Reshaping a nanobody against a Geminocystaceae ATP-binding protein

The target was an ATP-binding protein from Geminocystaceae, or possibly one domain of it. The binding site lay across helices that presented leucines and isoleucines among polar and charged side chains.

Target sequence: MEVFKQTSFIVNSDLVCLAEVLNQYETLKIDDISRQHWLECQLALAEGFTNAVRHAHKNKPKETAIEIYISVTPTSITIKIWDSGQPFNLIAFRELMGKKQDQLNTGGRGIEIIAKIADELSYERTSDQRNCLVMKKNFASVSL

Starting nanobody sequence: EVQLVESGGGLVQAGGSLRLSCVASGITVEDSSLAWYRQPPGNERDWVATIIEEVGLYADSVKGRFTVSRDNAKNTLYLQMNSLEPEDTATYYCWDFNDKIWGQGTLVTVSS

This is the structural model for those sequences.
Amino acid sequence: MEVFKQTSFIVNSDLVCLAEVLNQYETLKIDDISRQHWLECQLALAEGFTNAVRHAHKNKPKETAIEIYISVTPTSITIKIWDSGQPFNLIAFRELMGKKQDQLNTGGRGIEIIAKIADELSYERTSDQRNCLVMKKNFASVSL
Amino acid sequence: EVQLVESGGGLVQAGGSLRLSCVASGITVEDSSLAWYRQPPGNERDWVATIIEEVGLYADSVKGRFTVSRDNAKNTLYLQMNSLEPEDTATYYCWDFNDKIWGQGTLVTVSS
Repeated sequence: MEVFKQTSFIVNSDLVCLAEVLNQYETLKIDDISRQHWLECQLALAEGFTNAVRHAHKNKPKETAIEIYISVTPTSITIKIWDSGQPFNLIAFRELMGKKQDQLNTGGRGIEIIAKIADELSYERTSDQRNCLVMKKNFASVSL
Repeated sequence: EVQLVESGGGLVQAGGSLRLSCVASGITVEDSSLAWYRQPPGNERDWVATIIEEVGLYADSVKGRFTVSRDNAKNTLYLQMNSLEPEDTATYYCWDFNDKIWGQGTLVTVSS
């Protein structure tokens, strides 16, 4: 039987909540995932949350909800982050994803680092008038 | 050109403290995903700490003893290392996730 851990939670759109977000991620740790892959996905989660706070929710109250779903199996990590930002944010995302990764600028854009980490990445409008960032990292099986 | 230059390593007695610096050029530490790694003698590089938006993330082996921070005005990432143990002996590296660049490293030796 494949190990499966998941969590779903809501936090405020406030960078002080990042520690709680990362603590939730830590509860899902399993031995099957290499330290390096675990850290990369942790970074991607942190950057995805920060993107929701600083960019998607620019000019929104700190009480604006960010919903996060994380699932972990021995062969994958899936992270979903819902924000209440404007649909226009999707246009900027699509322009970024049109660039090749080796052409991404140096420095500070969280979506750029997420794109370098994730095997599957999307950011799309959902029927409840939110945007959902979905990232998935797949792993090769590790010999025991 | 992106460059990361570490400094502050040296010889220290167990229980002592050191502060490492990583000075960046070609990028800004505020806008970059930077981390500290270390390579113990004869071993692979291991992650030590990352700072994201003023939140420090730490390997279990260093939690409570090490603190990562940055000074955006000096474009510098810091690692404050307290209560050092011989097992902390390693070359410490600054790593840039965005550009996949290592610094040259700074050697920390902790004697018993």

Residues were numbered sequentially along each chain, without an antibody numbering scheme. All structures and binding changes were computed, and none was confirmed by measurement. Each candidate was built on the best design so far, called the reference, which was initially the starting nanobody.

Candidate 1. The swap N98->Y replaced a CDR3 asparagine that made a backbone hydrogen bond to target K116. Predicted binding strength seemed about level with the reference, so the swap was not kept. The tyrosine lay against target E112 and K116, perhaps trading the hydrogen bond for packing of similar value.

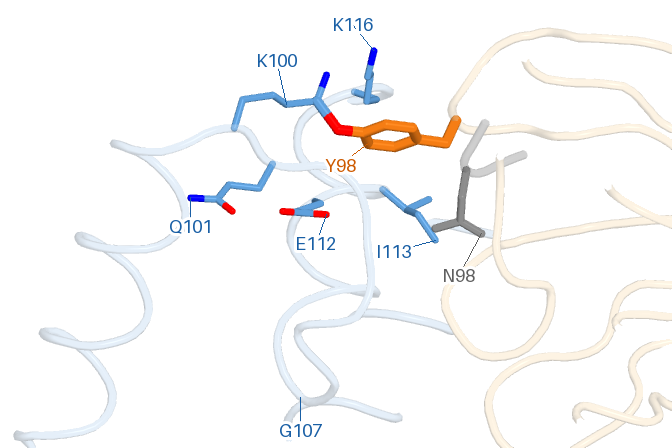
N98->Y near target E112, I113 and K116, with the old side chain gray, the new one orange and target residues blue. Only one of the repeated predictions is pictured each time, with dashes for its possible hydrogen bonds; the description keeps to bonds found in a majority of the models.

Candidate 2. S33->P in CDR1 came with F97->L and D99->N in CDR3. The serine had hydrogen-bonded to target E47, the phenylalanine had rested on target L43 and I113, and the aspartate had grazed target K116. Modelled binding got much worse, and the reference stayed. The nanobody could not be placed reliably, possibly because a polar contact and a hydrophobic one were disturbed together.

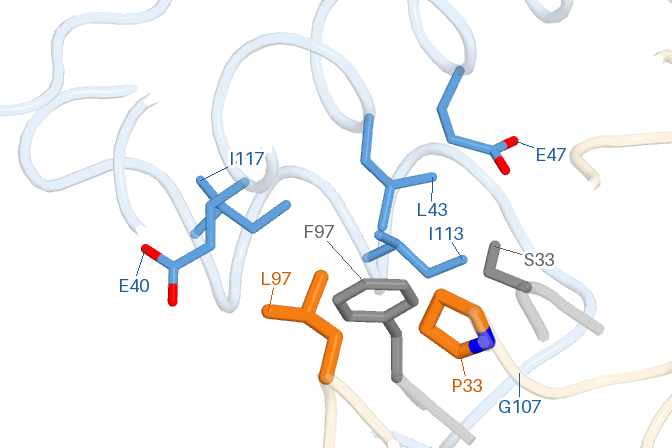
F97->L and S33->P near target L43, E47 and I113.

Candidate 3. D31->L in CDR1, V55->E in CDR2 and D99->Y were combined. The aspartates had brushed target R109 and K116, respectively, while the valine had touched target L18. Set against the reference, this variant was a far weaker predicted binder and was dropped. No dependable pose emerged. Putting a charge beside a leucine may have been costly, but no swap could be singled out.

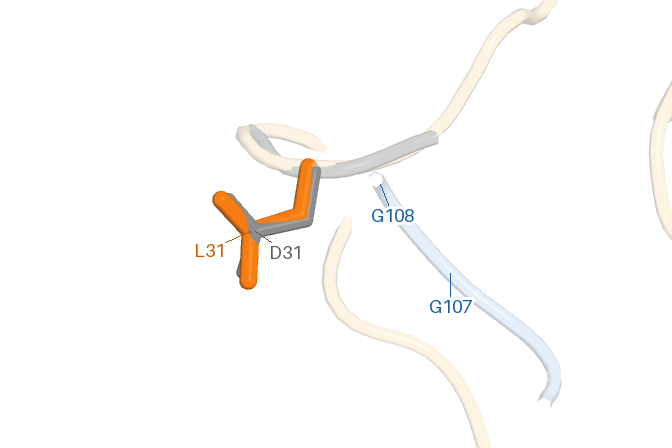
D31->L, laid onto the earlier design's pose, near target G107 and G108.

Candidate 4. S33->P was paired with L57->Q in CDR2, changing the serine bonded to target E47 and a leucine nestled against target L22. Predicted affinity declined steeply from the reference, and the pair was set aside. The binding geometry was uncertain, so contacts offered no explanation.

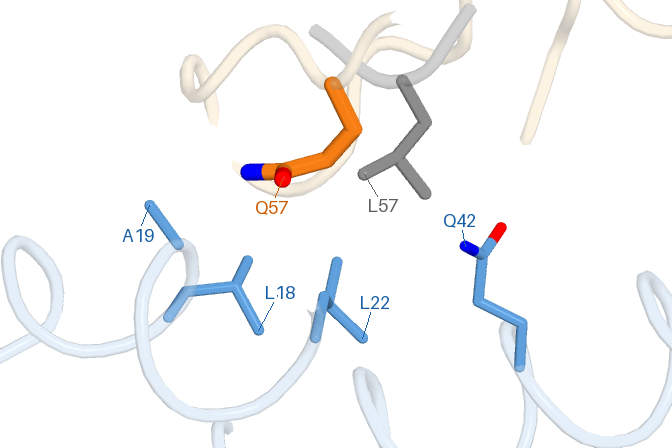
L57->Q near target L18, A19, L22 and Q42.

Candidate 5. S33->M alone replaced the hydrogen-bond partner of target E47. Computed binding deteriorated sharply versus the reference, which was retained. There was no trustworthy pose to inspect, though losing the serine's bond without compensation was a plausible cause.

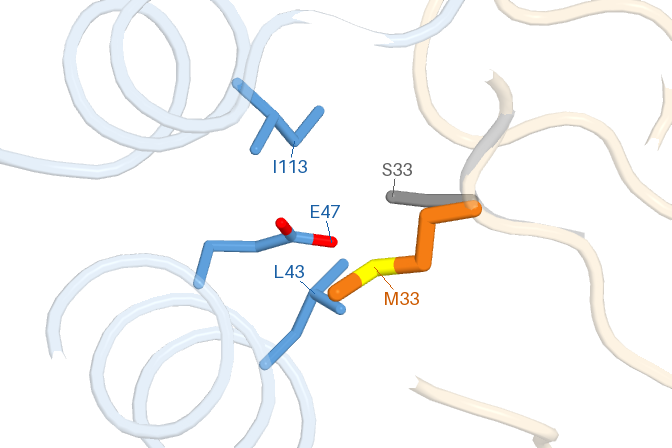
S33->M, laid onto the earlier design's pose, near target L43, E47 and I113.

Candidate 6. S32->Y changed a CDR1 serine with no consistent target contact, and V55->M lengthened the side chain beside target L18. The predicted binding outlook was negative, and neither swap was kept. The pose was unresolved, leaving it open whether either larger residue crowded the interface.

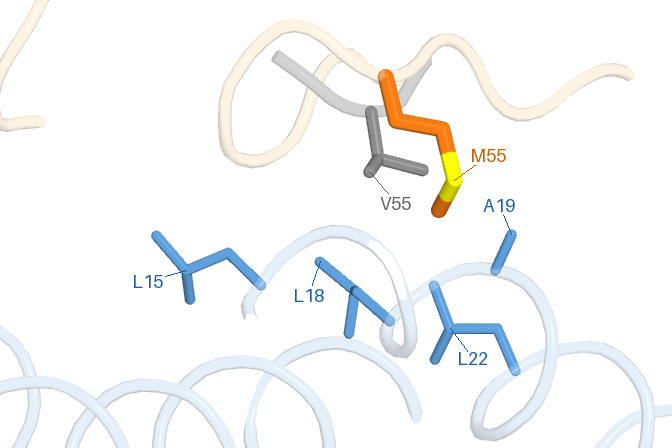
V55->M near target L15, L18, A19 and L22.

Candidate 7. D31->N neutralized the aspartate that lightly touched target R109. Predicted binding strength seemed far lower than for the reference, and the swap was discarded. No reliable placement was found, and the faint original contact did not account for so large a loss.

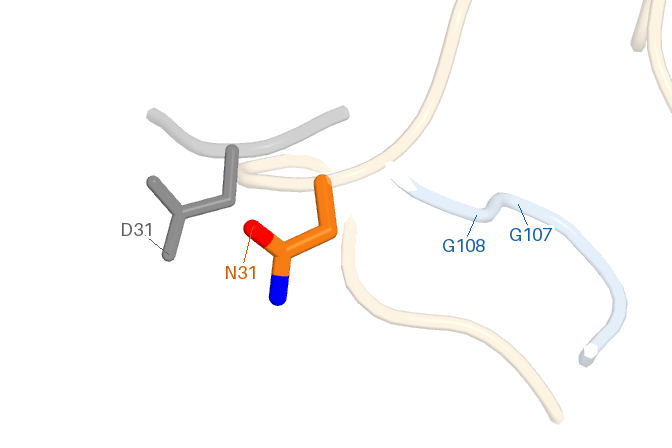
D31->N near target G107 and G108.

Candidate 8. E54->A removed a CDR2 glutamate with no stable target contact, while N98->Y replaced the asparagine bonded through the backbone to target K116. With this pair, modelled binding got better, and the candidate became the reference. The alanine made no lasting contact, but the tyrosine met target R109, E112, I113 and K116 and hydrogen-bonded to E112. Binder Y37 gained a hydrogen bond to target Q36, and binder E53 lost its packing against target R54. Since N98->Y alone had been neutral, E54->A probably contributed, either independently or by helping the tyrosine settle.

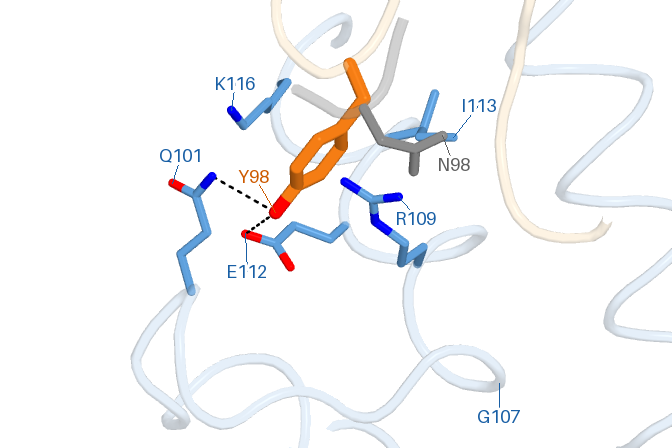
N98->Y near target R109, E112, I113 and K116.

Candidate 9. E53->D shortened a CDR2 glutamate that lay against target T50 and formed a salt bridge with target R54. Compared with the reference, the variant was expected to be a much weaker binder and was not adopted. Aspartate preserved both contacts, but binder I52 lost touch with target L18. The shorter acid may have held the bridge only by tugging on the loop.

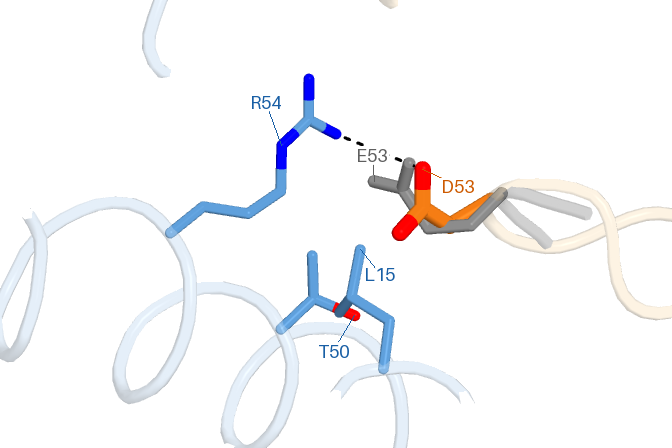
E53->D near target L15, T50 and R54.

Candidate 10. D31->S put a small, neutral residue where aspartate had skimmed target R109. Predicted affinity improved over the reference, and the swap was carried forward. Serine sat against target T106, although binder I52 lost its contact with target L18. Because asparagine had fared badly here, albeit in an earlier background, small size or the hydroxyl seemed a likelier reason than charge removal.

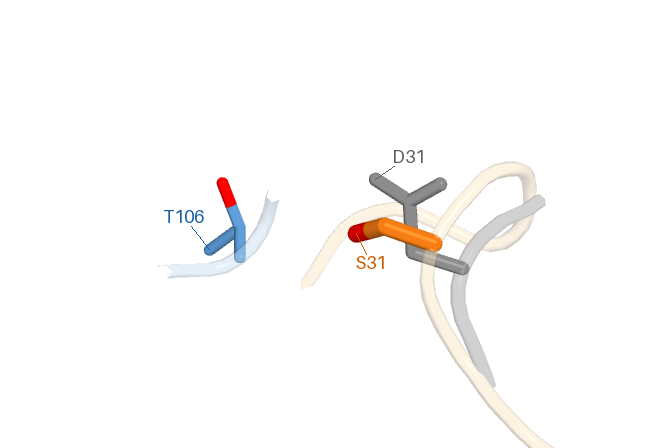
D31->S beside target T106.

Candidate 11. F97->L exchanged the aromatic ring on target L43 for a smaller, branched side chain. Computed binding deteriorated greatly, so the reference stood. Leucine reached target L39 and L43 in a shifted pose. Binder W95 met target Q36 and binder K100 formed a salt bridge with target E40, but binder E53 left target T50. The added contacts apparently did not repay the cost of moving.

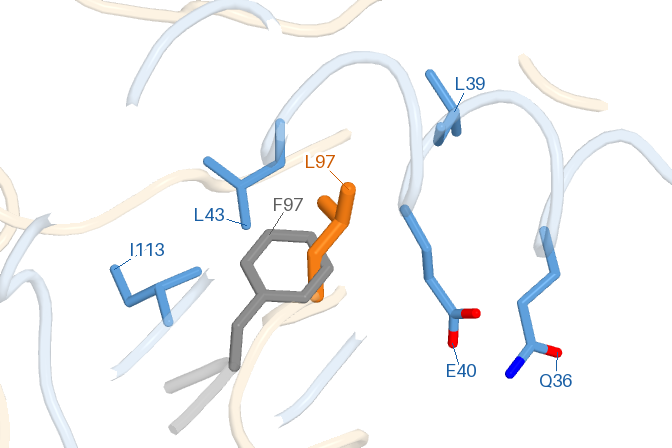
F97->L near target Q36, L39, E40 and L43.

Candidate 12. I52->W enlarged a CDR2 residue touching target L43 and A46, and Y98->N removed the ring lying against target R109, E112, I113 and K116. The modelled binding outlook was strongly negative, and both swaps were dropped. No clear pose was obtained. Crowding by tryptophan and loss of the tyrosine's packing were both possible causes.

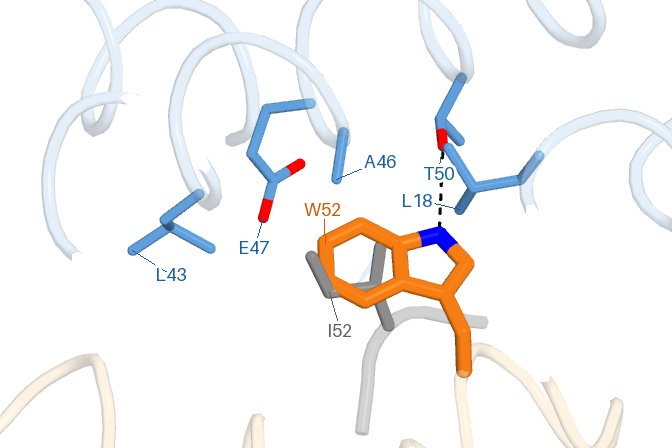
I52->W near target L18, L43, A46 and T50.

Candidate 13. Y98->W enlarged the ring that contacted target R109, E112, I113 and K116. Predicted binding strength appeared far below that of the reference, so tyrosine stayed. Tryptophan kept the same neighbors and the backbone hydrogen bond to target K116, leaving the decline unexplained by contacts.

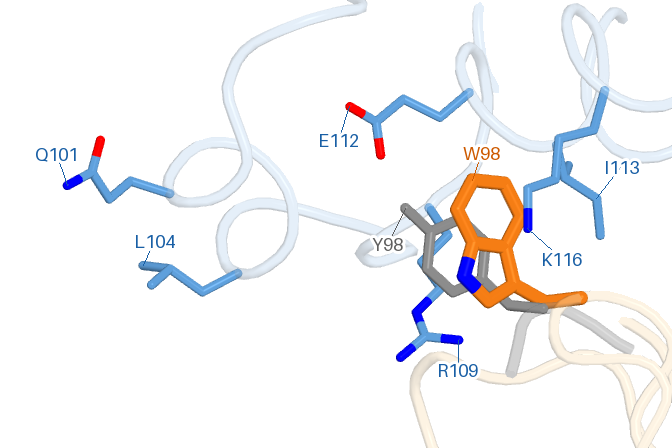
Y98->W near target R109, E112, I113 and K116.

Candidate 14. E53->D shortened the acid engaging target T50 and R54, while D96->K reversed a CDR3 charge with no persistent target contact. With these swaps, predicted binding got far worse, and the reference was unchanged. The complex could not be modelled with confidence. E53->D had already been harmful alone and may have sufficed here, so the effect of D96->K remained unknown.

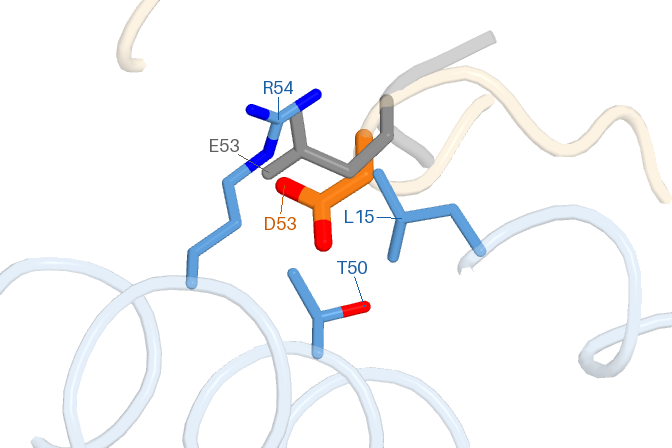
E53->D, laid onto the earlier design's pose, near target L15, T50 and R54.

Candidate 15. Y98->Q replaced the tyrosine spanning target R109, E112, I113 and K116, and D99->N changed an aspartate by then without a regular target partner. Set against the reference, this was a much weaker predicted binder and was not kept. Glutamine touched target K116 and hydrogen-bonded to the backbone of target G108, the asparagine stayed unengaged, and binder L57 reached target Q42. A polar bond may have been a poor substitute for broad packing at position 98.

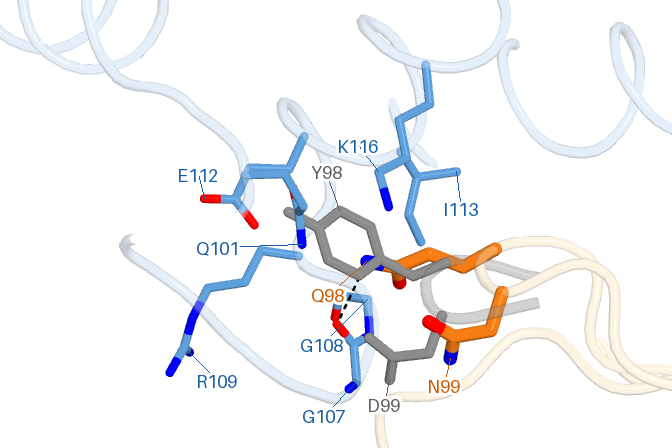
Y98->Q and D99->N near target G108, E112, I113 and K116.

Candidate 16. S33->P, L57->Q and F97->L were made together. In the reference, the serine only brushed target L43, E47 and I113, the leucine rested on target L22, and the phenylalanine lay on target L43. Predicted affinity improved, and all three swaps entered the reference. The nanobody shifted, placing proline on target L43 and the new leucine on target L39, while glutamine hydrogen-bonded to target N23, Q42 and the backbone of L22. Binder Y37, T50 and I52 gained packing with target Q36, L39 and Q42, respectively. Binder E53 left target T50, and binder Y98 lost its packing with target E112 and its bond to target K116. Each swap had appeared in losing candidates, which suggested that their value depended on one another, on the updated background, or on both.

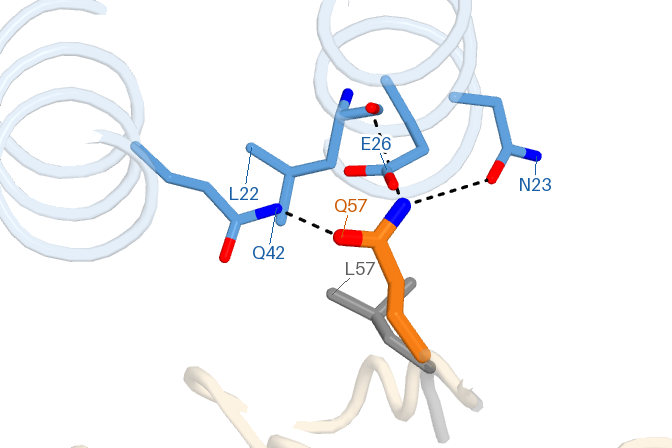
L57->Q, with the old binder laid onto the new pose, near target L22, N23, E26 and Q42.

Candidate 17. P33->F changed the proline on target L43, and Y98->L changed the tyrosine on target I113. Computed binding improved over the reference, and both swaps were kept. Phenylalanine stayed against target L43, while leucine touched target L43 and I117. Binder I52 reached target A46, and binder W95 and the L97 backbone hydrogen-bonded to target Q36. Binder Y37 and T50 lost their recent packing, and binder Q57 lost its bond to the target L22 backbone. A fuller hydrophobic cluster around target L43 was a plausible reason, though neither swap was tested alone.

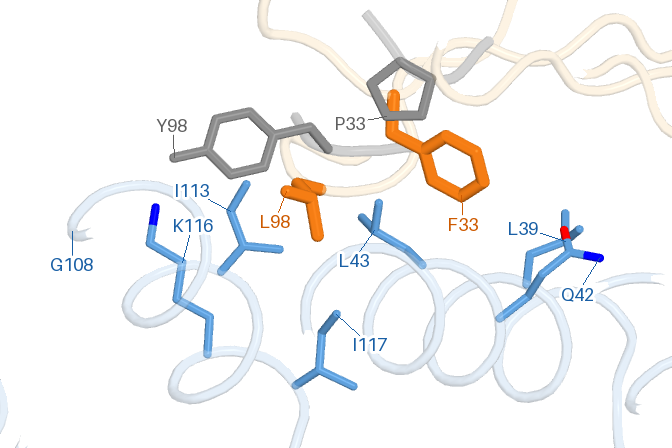
Y98->L and P33->F near target L39, L43, I113 and I117.

Candidate 17 was the best design overall, with predicted binding far better than at the start. It carried D31->S, S33->F, E54->A, L57->Q, F97->L and N98->L.

Final nanobody sequence: EVQLVESGGGLVQAGGSLRLSCVASGITVESSFLAWYRQPPGNERDWVATIIEAVGQYADSVKGRFTVSRDNAKNTLYLQMNSLEPEDTATYYCWDLLDKIWGQGTLVTVSS

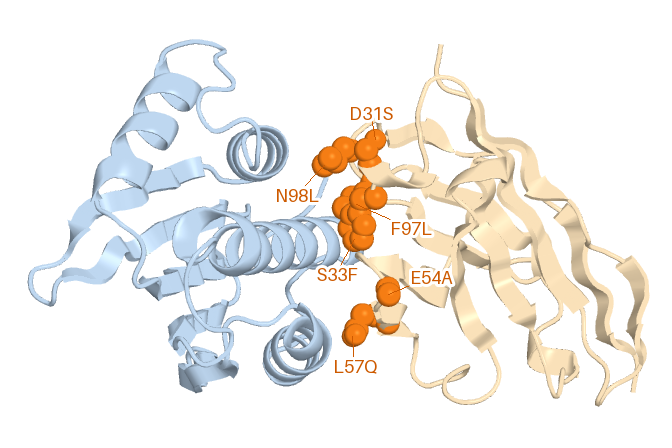
The final complex, with the target pale blue, the binder pale orange and side chains that differ from the start as orange spheres.

The predictions favored a binder that covered two hydrophobic patches on the target's helices. Binder F33, L97 and L98 gathered around target L43 and extended to target L39 and I117, with framework W47 against target R35 and L39. The small, nonpolar binder V55 covered the other patch, target L18, A19 and L22, with binder Q57 also on L22. Between the patches, binder I52 fitted against target Q42 and A46. The favored polar anchors were a glutamate at binder position 53, bridging to target R54, and hydrogen bonds from binder W95 and the L97 backbone to target Q36. At the binder's edge, serine was preferred at 31, and alanine at 54 was part of a predicted gain.

The predictions disfavored shortening binder E53 to aspartate and, in the backgrounds tested, asparagine at 31, methionine at 33 and tryptophan at 98. Tryptophan at 52, glutamate or methionine at 55 and amides in place of Y98 were suspect, but were tested only alongside other swaps. Leucine at 97 was disfavored alone and favored only with changes at 33 and 57, so these positions were best judged together.